Student: The target is the DNA-binding transcriptional repressor MarR from Dermatophilus congolensis: MTRTRLEEQVRSEEQPVERTVDDALIRILRAMSRESTRRSRCAGMRPALSNTDVWLLGFIHEHENVRPTDLASWQDVDKSTITMQLKRLVAAGLVKRVASPRDRRSINVTLTVKGKAALANVHEQGIGFLADLLSTWSVEDRGELARSISRLADVMEARVAPVRDGCDAA

The starting design is this 71-residue minibinder: SSSSEEDAEESARQFARLERRFFDLRAEYNRLRRSGDNSPATRRRLRELEAAPLKALLQALRFGLFLFYNS

Backbone model:
Amino acid sequence: MTRTRLEEQVRSEEQPVERTVDDALIRILRAMSRESTRRSRCAGMRPALSNTDVWLLGFIHEHENVRPTDLASWQDVDKSTITMQLKRLVAAGLVKRVASPRDRRSINVTLTVKGKAALANVHEQGIGFLADLLSTWSVEDRGELARSISRLADVMEARVAPVRDGCDAA
Amino acid sequence: SSSSEEDAEESARQFARLERRFFDLRAEYNRLRRSGDNSPATRRRLRELEAAPLKALLQALRFGLFLFYNS
Repeated sequence: MTRTRLEEQVRSEEQPVERTVDDALIRILRAMSRESTRRSRCAGMRPALSNTDVWLLGFIHEHENVRPTDLASWQDVDKSTITMQLKRLVAAGLVKRVASPRDRRSINVTLTVKGKAALANVHEQGIGFLADLLSTWSVEDRGELARSISRLADVMEARVAPVRDGCDAA
Repeated sequence: SSSSEEDAEESARQFARLERRFFDLRAEYNRLRRSGDNSPATRRRLRELEAAPLKALLQALRFGLFLFYNS
């Protein structure tokens, strides 16, 4: 058997690491989809913030000079949807409208102190969730996961480039 | 403001939209790559799709992660 044929046989008998990563990501996405479906079907305790609200607060927190149209584009929703979402968040005291530093006639949105605290609380709950989820893992295995998924996140983020850096990218 | 049932339904629709966008973009990218078509239009579309499936995946994963955090 030639070296090239041996390499092909090894690949056909063992799952490539890339397929293992792809399978894991898809399974994670499916678990999220099942949870989303379960919540839509089940009447249960409602969190203080909807998942969409938390998601919007996160985007606003992580980016500078966020315009309502940026949120609409990011979500792929129309203007009427983002108008209702922002009205809800402003009424809850989580978000405020501010004049743009570069153009005082333009309106940006930003988190209030209350909005930042609400988001921080969700992140703290997330840390607790992960601690529980991984509670049977060894310290070594948790460390390996943290390093590997962080490197993957870095590569993925570098590939997509920031959506905004304070000015529109053309 | 909407009821808790409408909030949950909105969140489910949002996640489904993000999930569908990812799979659609990934499928188009893979189809064009396998086509062997080197036309200028196909090369242009492949450049547009170079990051788009990954962006959609990151949005879906981030949204989905909050489903577990915010429960």

Tutor: Every structure and binding effect we discuss is a computed prediction, not a measurement.

Student: The first step is Q14→I, in binder helix 1, where glutamine rests against target W55. If that were the only difference, would binding remain the same?

Tutor: No, predicted binding would increase, so this becomes the baseline, the design we build on. Isoleucine keeps W55 and adds target T52. Its nonpolar branches probably suit the tryptophan ring and threonine methyl better than an amide does.

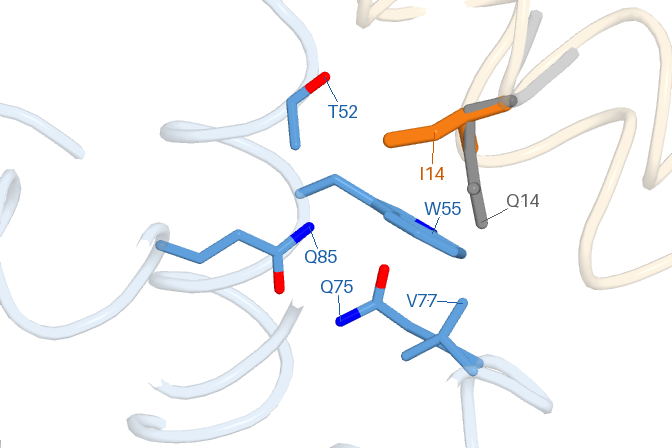
Q14→I, with the old side chain gray, the new one orange, and target residues including T52 and W55 blue. Only one of the repeated predictions is pictured each time, with dashes for its possible hydrogen bonds; the text follows the consensus of the predictions, so the two can differ.

Student: In helix 2, binder L54 touches target M156, R159 and V160, binder K55 touches V160, and binder F66 meets target V54, W55, V122 and H123. Is L54→T + K55→R + F66→I going to bind worse?

Tutor: No, it is predicted to bind far better, and all three swaps carry forward. T54 keeps the same partners, R55 only grazes V160, and I66 sits against target N51, V54 and W55. The smaller isoleucine may let the helix settle differently, but no swap can be credited alone.

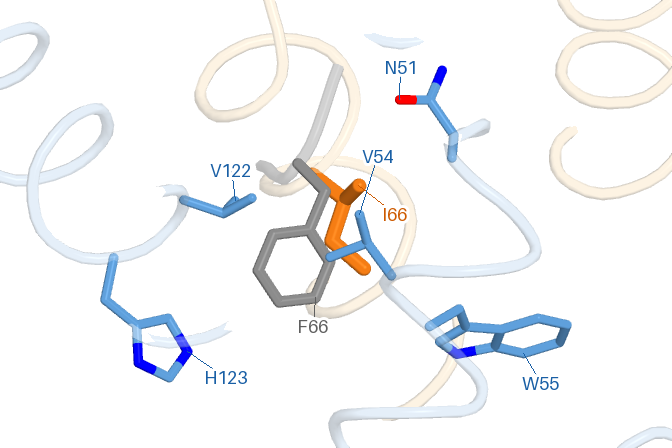
F66→I among target N51, V54, W55, V122 and H123.

Student: Binder F15, in helix 1, lies against target L29, M32 and S33. What's the likely effect of F15→L?

Tutor: Likely a loss in modelled binding, so F15 stays. Leucine retains only M32, suggesting that it takes a broad ring to span this stretch of target helix.

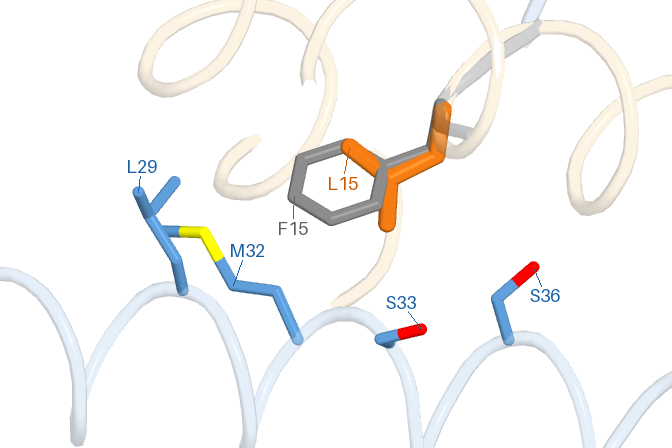
F15→L beside target L29, M32, S33 and S36.

Student: Binder I66 contacts target N51, V54 and W55. Would ordering I66→S give me a better binder than I have now?

Tutor: No, a worse one, by prediction. Serine reaches only V54. Being small and polar, it probably leaves bare the surface that isoleucine covers, including the W55 ring.

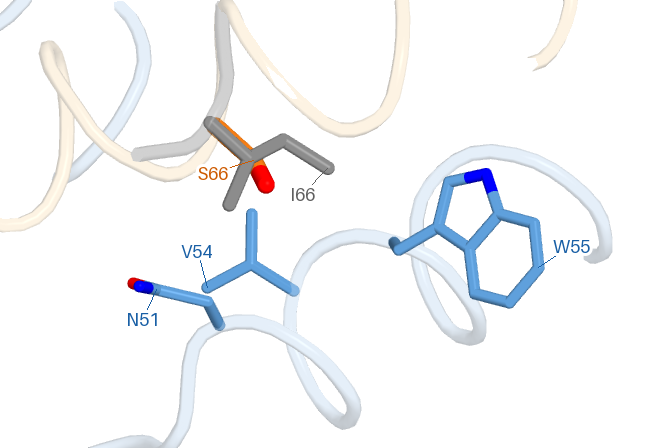
I66→S with target N51, V54 and W55.

Student: Along helix 2, binder A51 touches target R159 and V160, L61 touches target M32, and Y69 touches target G126, F129 and L130. Does A51→I + L61→E + Y69→H tend to improve or spoil binding?

Tutor: It is predicted to spoil it badly. The variant cannot be placed reliably on the target, so its contacts are unknown. Burying glutamate's charge beside M32 is a plausible cause, though the other swaps may contribute.

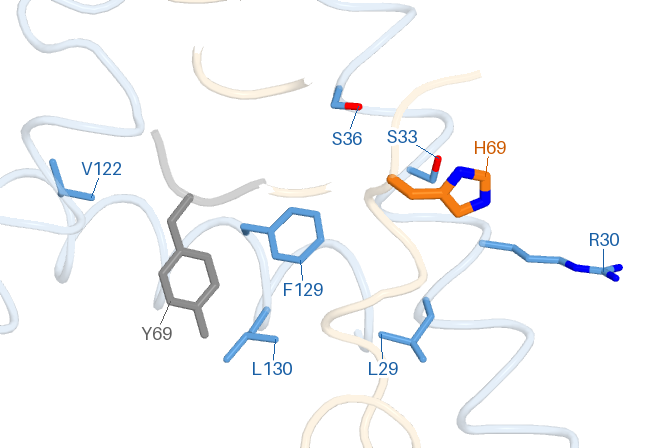
Y69→H near target V122, F129 and L130, with the variant laid onto the earlier design's pose.

Student: In helix 1, binder D7 rests on target S50, and A8 on target R39 and S40. With binder L61 still against target M32, does D7→N + A8→S + L61→K make the association less stable?

Tutor: Yes, the computed association is much less stable, again without a trustworthy arrangement. This step and the previous one put opposite charges at binder position 61, hinting that it needs to stay nonpolar, although neither isolates that swap.

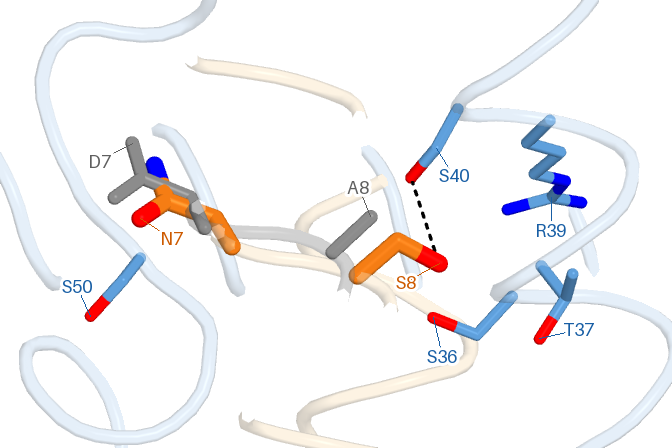
A8→S and D7→N near target R39, S40 and S50.

Student: Binder S11 hydrogen-bonds to target N51, and F63 touches target N51 and W55. Binder L67 touches target M32 and S36, its backbone bonding to R39. With only S11→P + F63→W + L67→M changed, would binding remain the same?

Tutor: No, predicted binding would fall sharply. W63 keeps its partners and M67 adds side-chain contact with target E35 and R39, but P11 loses the N51 bond, and binder S4, D7 and A8 lose contacts too. Proline lacks the backbone hydrogen that helices rely on, so it may distort the start of helix 1.

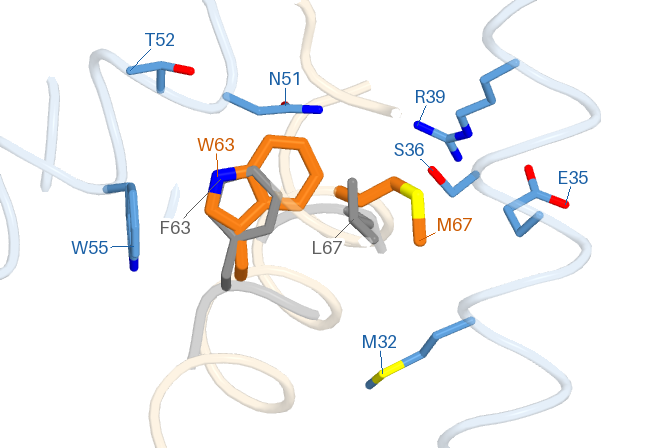
L67→M and F63→W with target M32, E35, S36, R39, N51 and W55.

Student: Binder S4 touches target R46, and F15 covers target L29, M32 and S33. At the binder's tail, S71 just brushes target R39 and Q125. Is S4→A + F15→Y + S71→N going to bind worse?

Tutor: No, it is expected to bind better, and becomes the baseline. A4 adds target A43. Y15 keeps its ring on M32 and S33 while hydrogen-bonding to the L29 backbone. N71 hydrogen-bonds to R39 and, through its backbone, to Q125. These bonds plausibly help, but the swaps' shares cannot be separated.

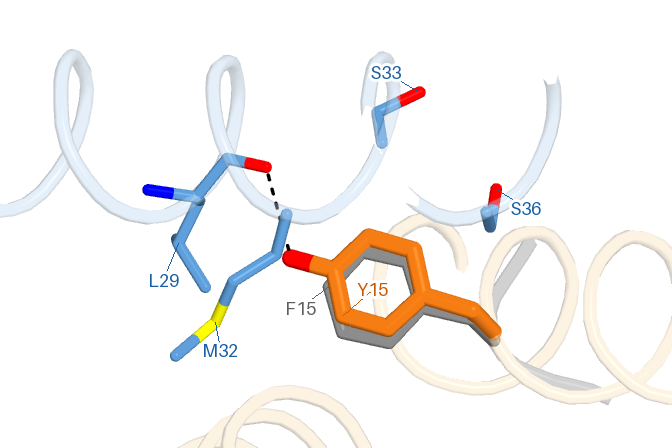
F15→Y beside target L29, M32, S33 and S36.

Student: Binder E9, in helix 1, has no consistent target partner. What's the likely effect of E9→R?

Tutor: Likely no real change in predicted binding, so the baseline stands. Arginine only skims target S40, and is probably too peripheral for the charge reversal to matter.

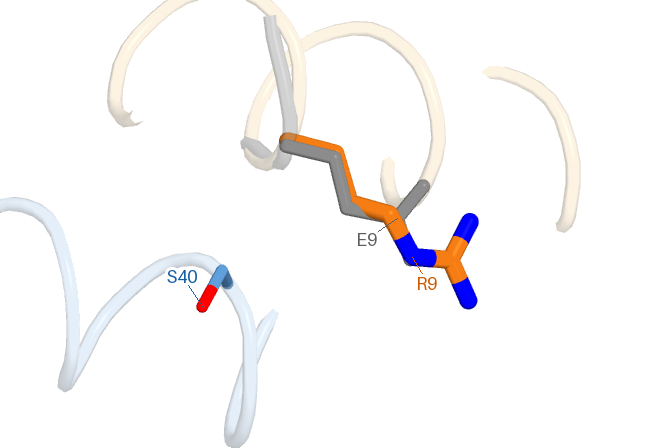
E9→R near target S40.

Student: Binder I14 touches target T52 and W55, T54 touches target M156, R159 and V160, and A60 in helix 2 scarcely reaches target L29 and M32. Would ordering I14→Y + T54→V + A60→R give me a better binder?

Tutor: No, a far worse one is predicted. Y14 hydrogen-bonds to W55 and reaches target Q75, V54 keeps threonine's partners, and R60 presses on L29, while binder L18 loses W55. Crowding around the tryptophan, or charge beside nonpolar L29, could outweigh the added contacts.

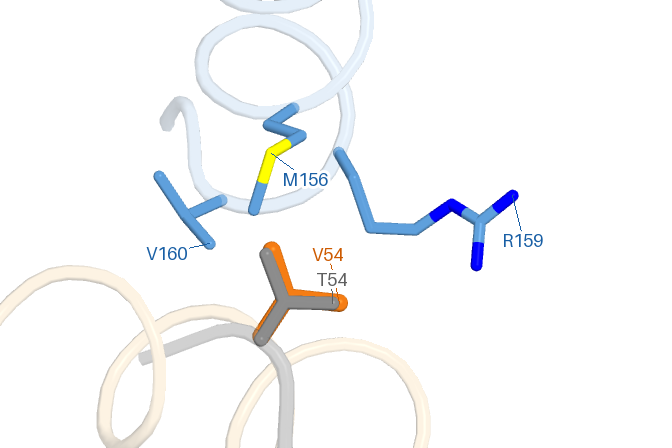
T54→V against target M156, R159 and V160.

Student: Binder I14, F63 and I66 all touch target W55, and between them cover target N51, T52 and V54. Does I14→T + F63→T + I66→V tend to improve or spoil binding?

Tutor: It spoils modelled binding severely, leaving no dependable picture of the complex. Shrinking all three side chains and making two more polar probably strips too much hydrophobic cover from W55.

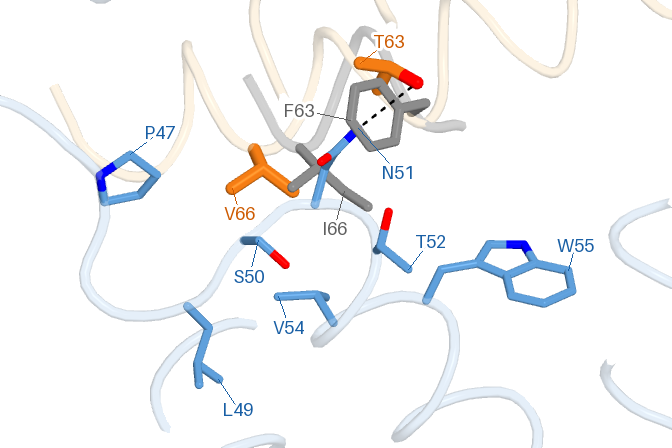
I66→V and F63→T near target N51, T52, V54 and W55.

Student: Binder E10 hydrogen-bonds to target T52, Y15 engages target L29, M32 and S33, and Y69 lies on target G126, F129 and L130. Does E10→L + Y15→S + Y69→H make the association less stable?

Tutor: Yes, far less stable in the prediction. L10 touches T52 without the bond, S15 hardly reaches S33, and H69 loses L130. Giving up both tyrosines probably weakens two separate patches.

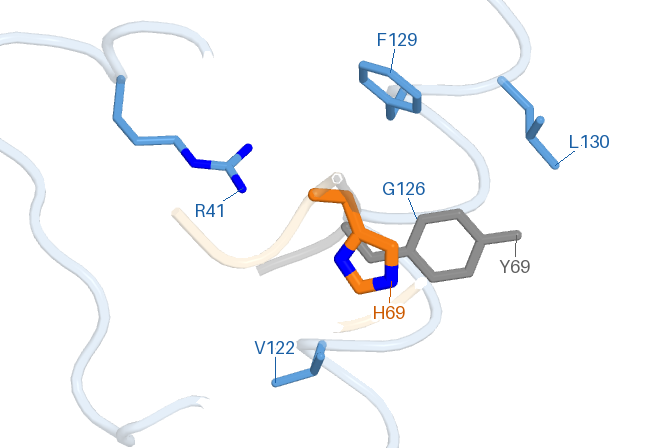
Y69→H beside target G126, F129 and L130.

Student: Binder E10 and Y15 have those same partners, while L67 touches target S36 and bonds through its backbone to target R39. If E10→L + Y15→M + L67→S were the only difference from the baseline, would binding remain the same?

Tutor: No, computed binding would decrease. L10 again trades its bond for simple contact, and M15 touches S33 and S36 but loses L29 and M32. S67 keeps leucine's partners and adds a hydrogen bond to target N51. The missing ring at binder position 15 is a reasonable suspect, given F15→L.

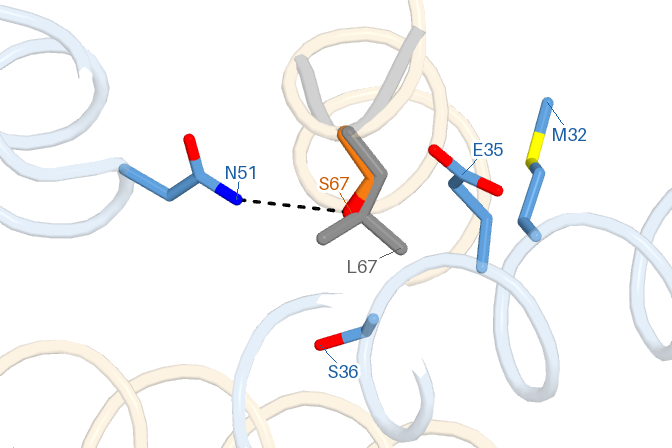
L67→S with target M32, E35, S36 and N51.

Student: Binder E19, in helix 1, makes only glancing contact with target L29, R30 and S33. Is E19→W going to bind worse?

Tutor: Yes, it is modelled as worse. Tryptophan settles against L29, but binder A4, E10 and A12 lose contacts with target R46, T52 and S36, respectively. Accommodating the large ring may shift helix 1.

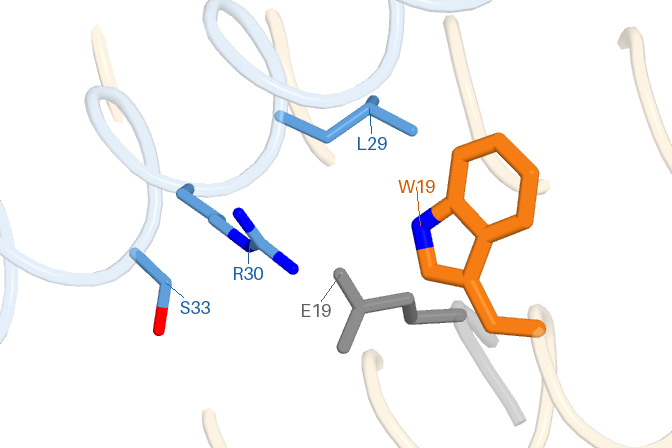
E19→W near target L29, R30 and S33.

Student: In helix 1, binder Y15 engages target L29, M32 and S33, L18 touches target W55, and F23 touches target I26 and L29. What's the likely effect of Y15→E + L18→R + F23→Y?

Tutor: Likely a large loss in predicted binding. E15 is nearly out of contact and Y23 keeps only I26, although R18 retains W55 and hydrogen-bonds to the backbone of target W74. The more polar side chains probably suit these largely hydrophobic patches poorly.

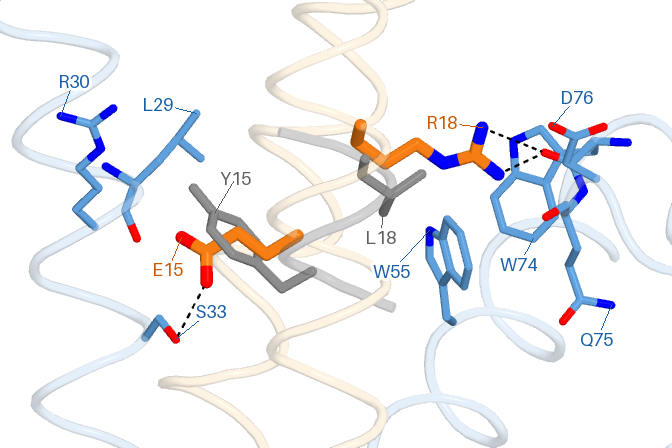
Y15→E and L18→R with target L29, S33, W55 and W74.

Student: Which design comes out best overall?

Tutor: The one carrying S4→A + Q14→I + F15→Y + L54→T + K55→R + F66→I + S71→N. It has a confidently modelled interface and is predicted to bind far better than the start: SSSAEEDAEESARIYARLERRFFDLRAEYNRLRRSGDNSPATRRRLRELEAAPTRALLQALRFGLILFYNN

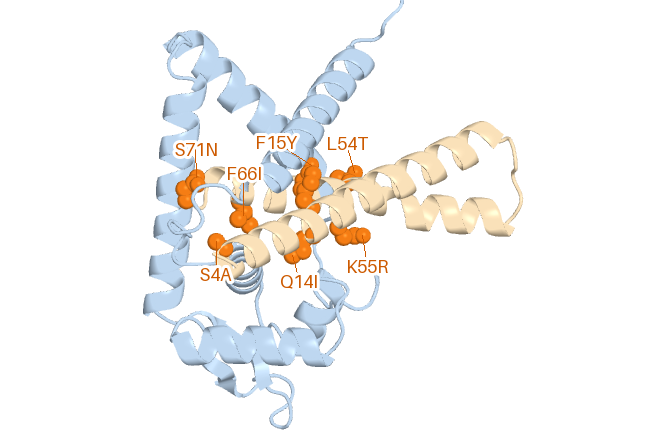
The whole final complex, with the target pale blue, the binder pale orange, and side chains that differ from the start as orange spheres.

Student: So what does this target want from a binder?

Tutor: The predictions favor hydrophobic side chains around target W55, supplied by binder I14, L18, F63 and I66, and an aromatic ring at binder position 15 across target L29, M32 and S33. Single swaps support positions 14, 15 and 66 most directly.

Combined swaps suggest keeping binder position 61 nonpolar beside target M32, and Y69 against target F129 and L130. Binder T54 and L58 cover target M156 and V160, while binder E10, S11, N70 and N71 supply hydrogen bonds around target T52, N51 and R39.

The predictions disfavor a small polar residue at binder position 66, losing the ring at 15, and tryptophan at 19. Less certainly, they disfavor charges at 60 or 61 and proline within helix 1. They favor side chains that fill their own patch while leaving the rest of the interface well seated.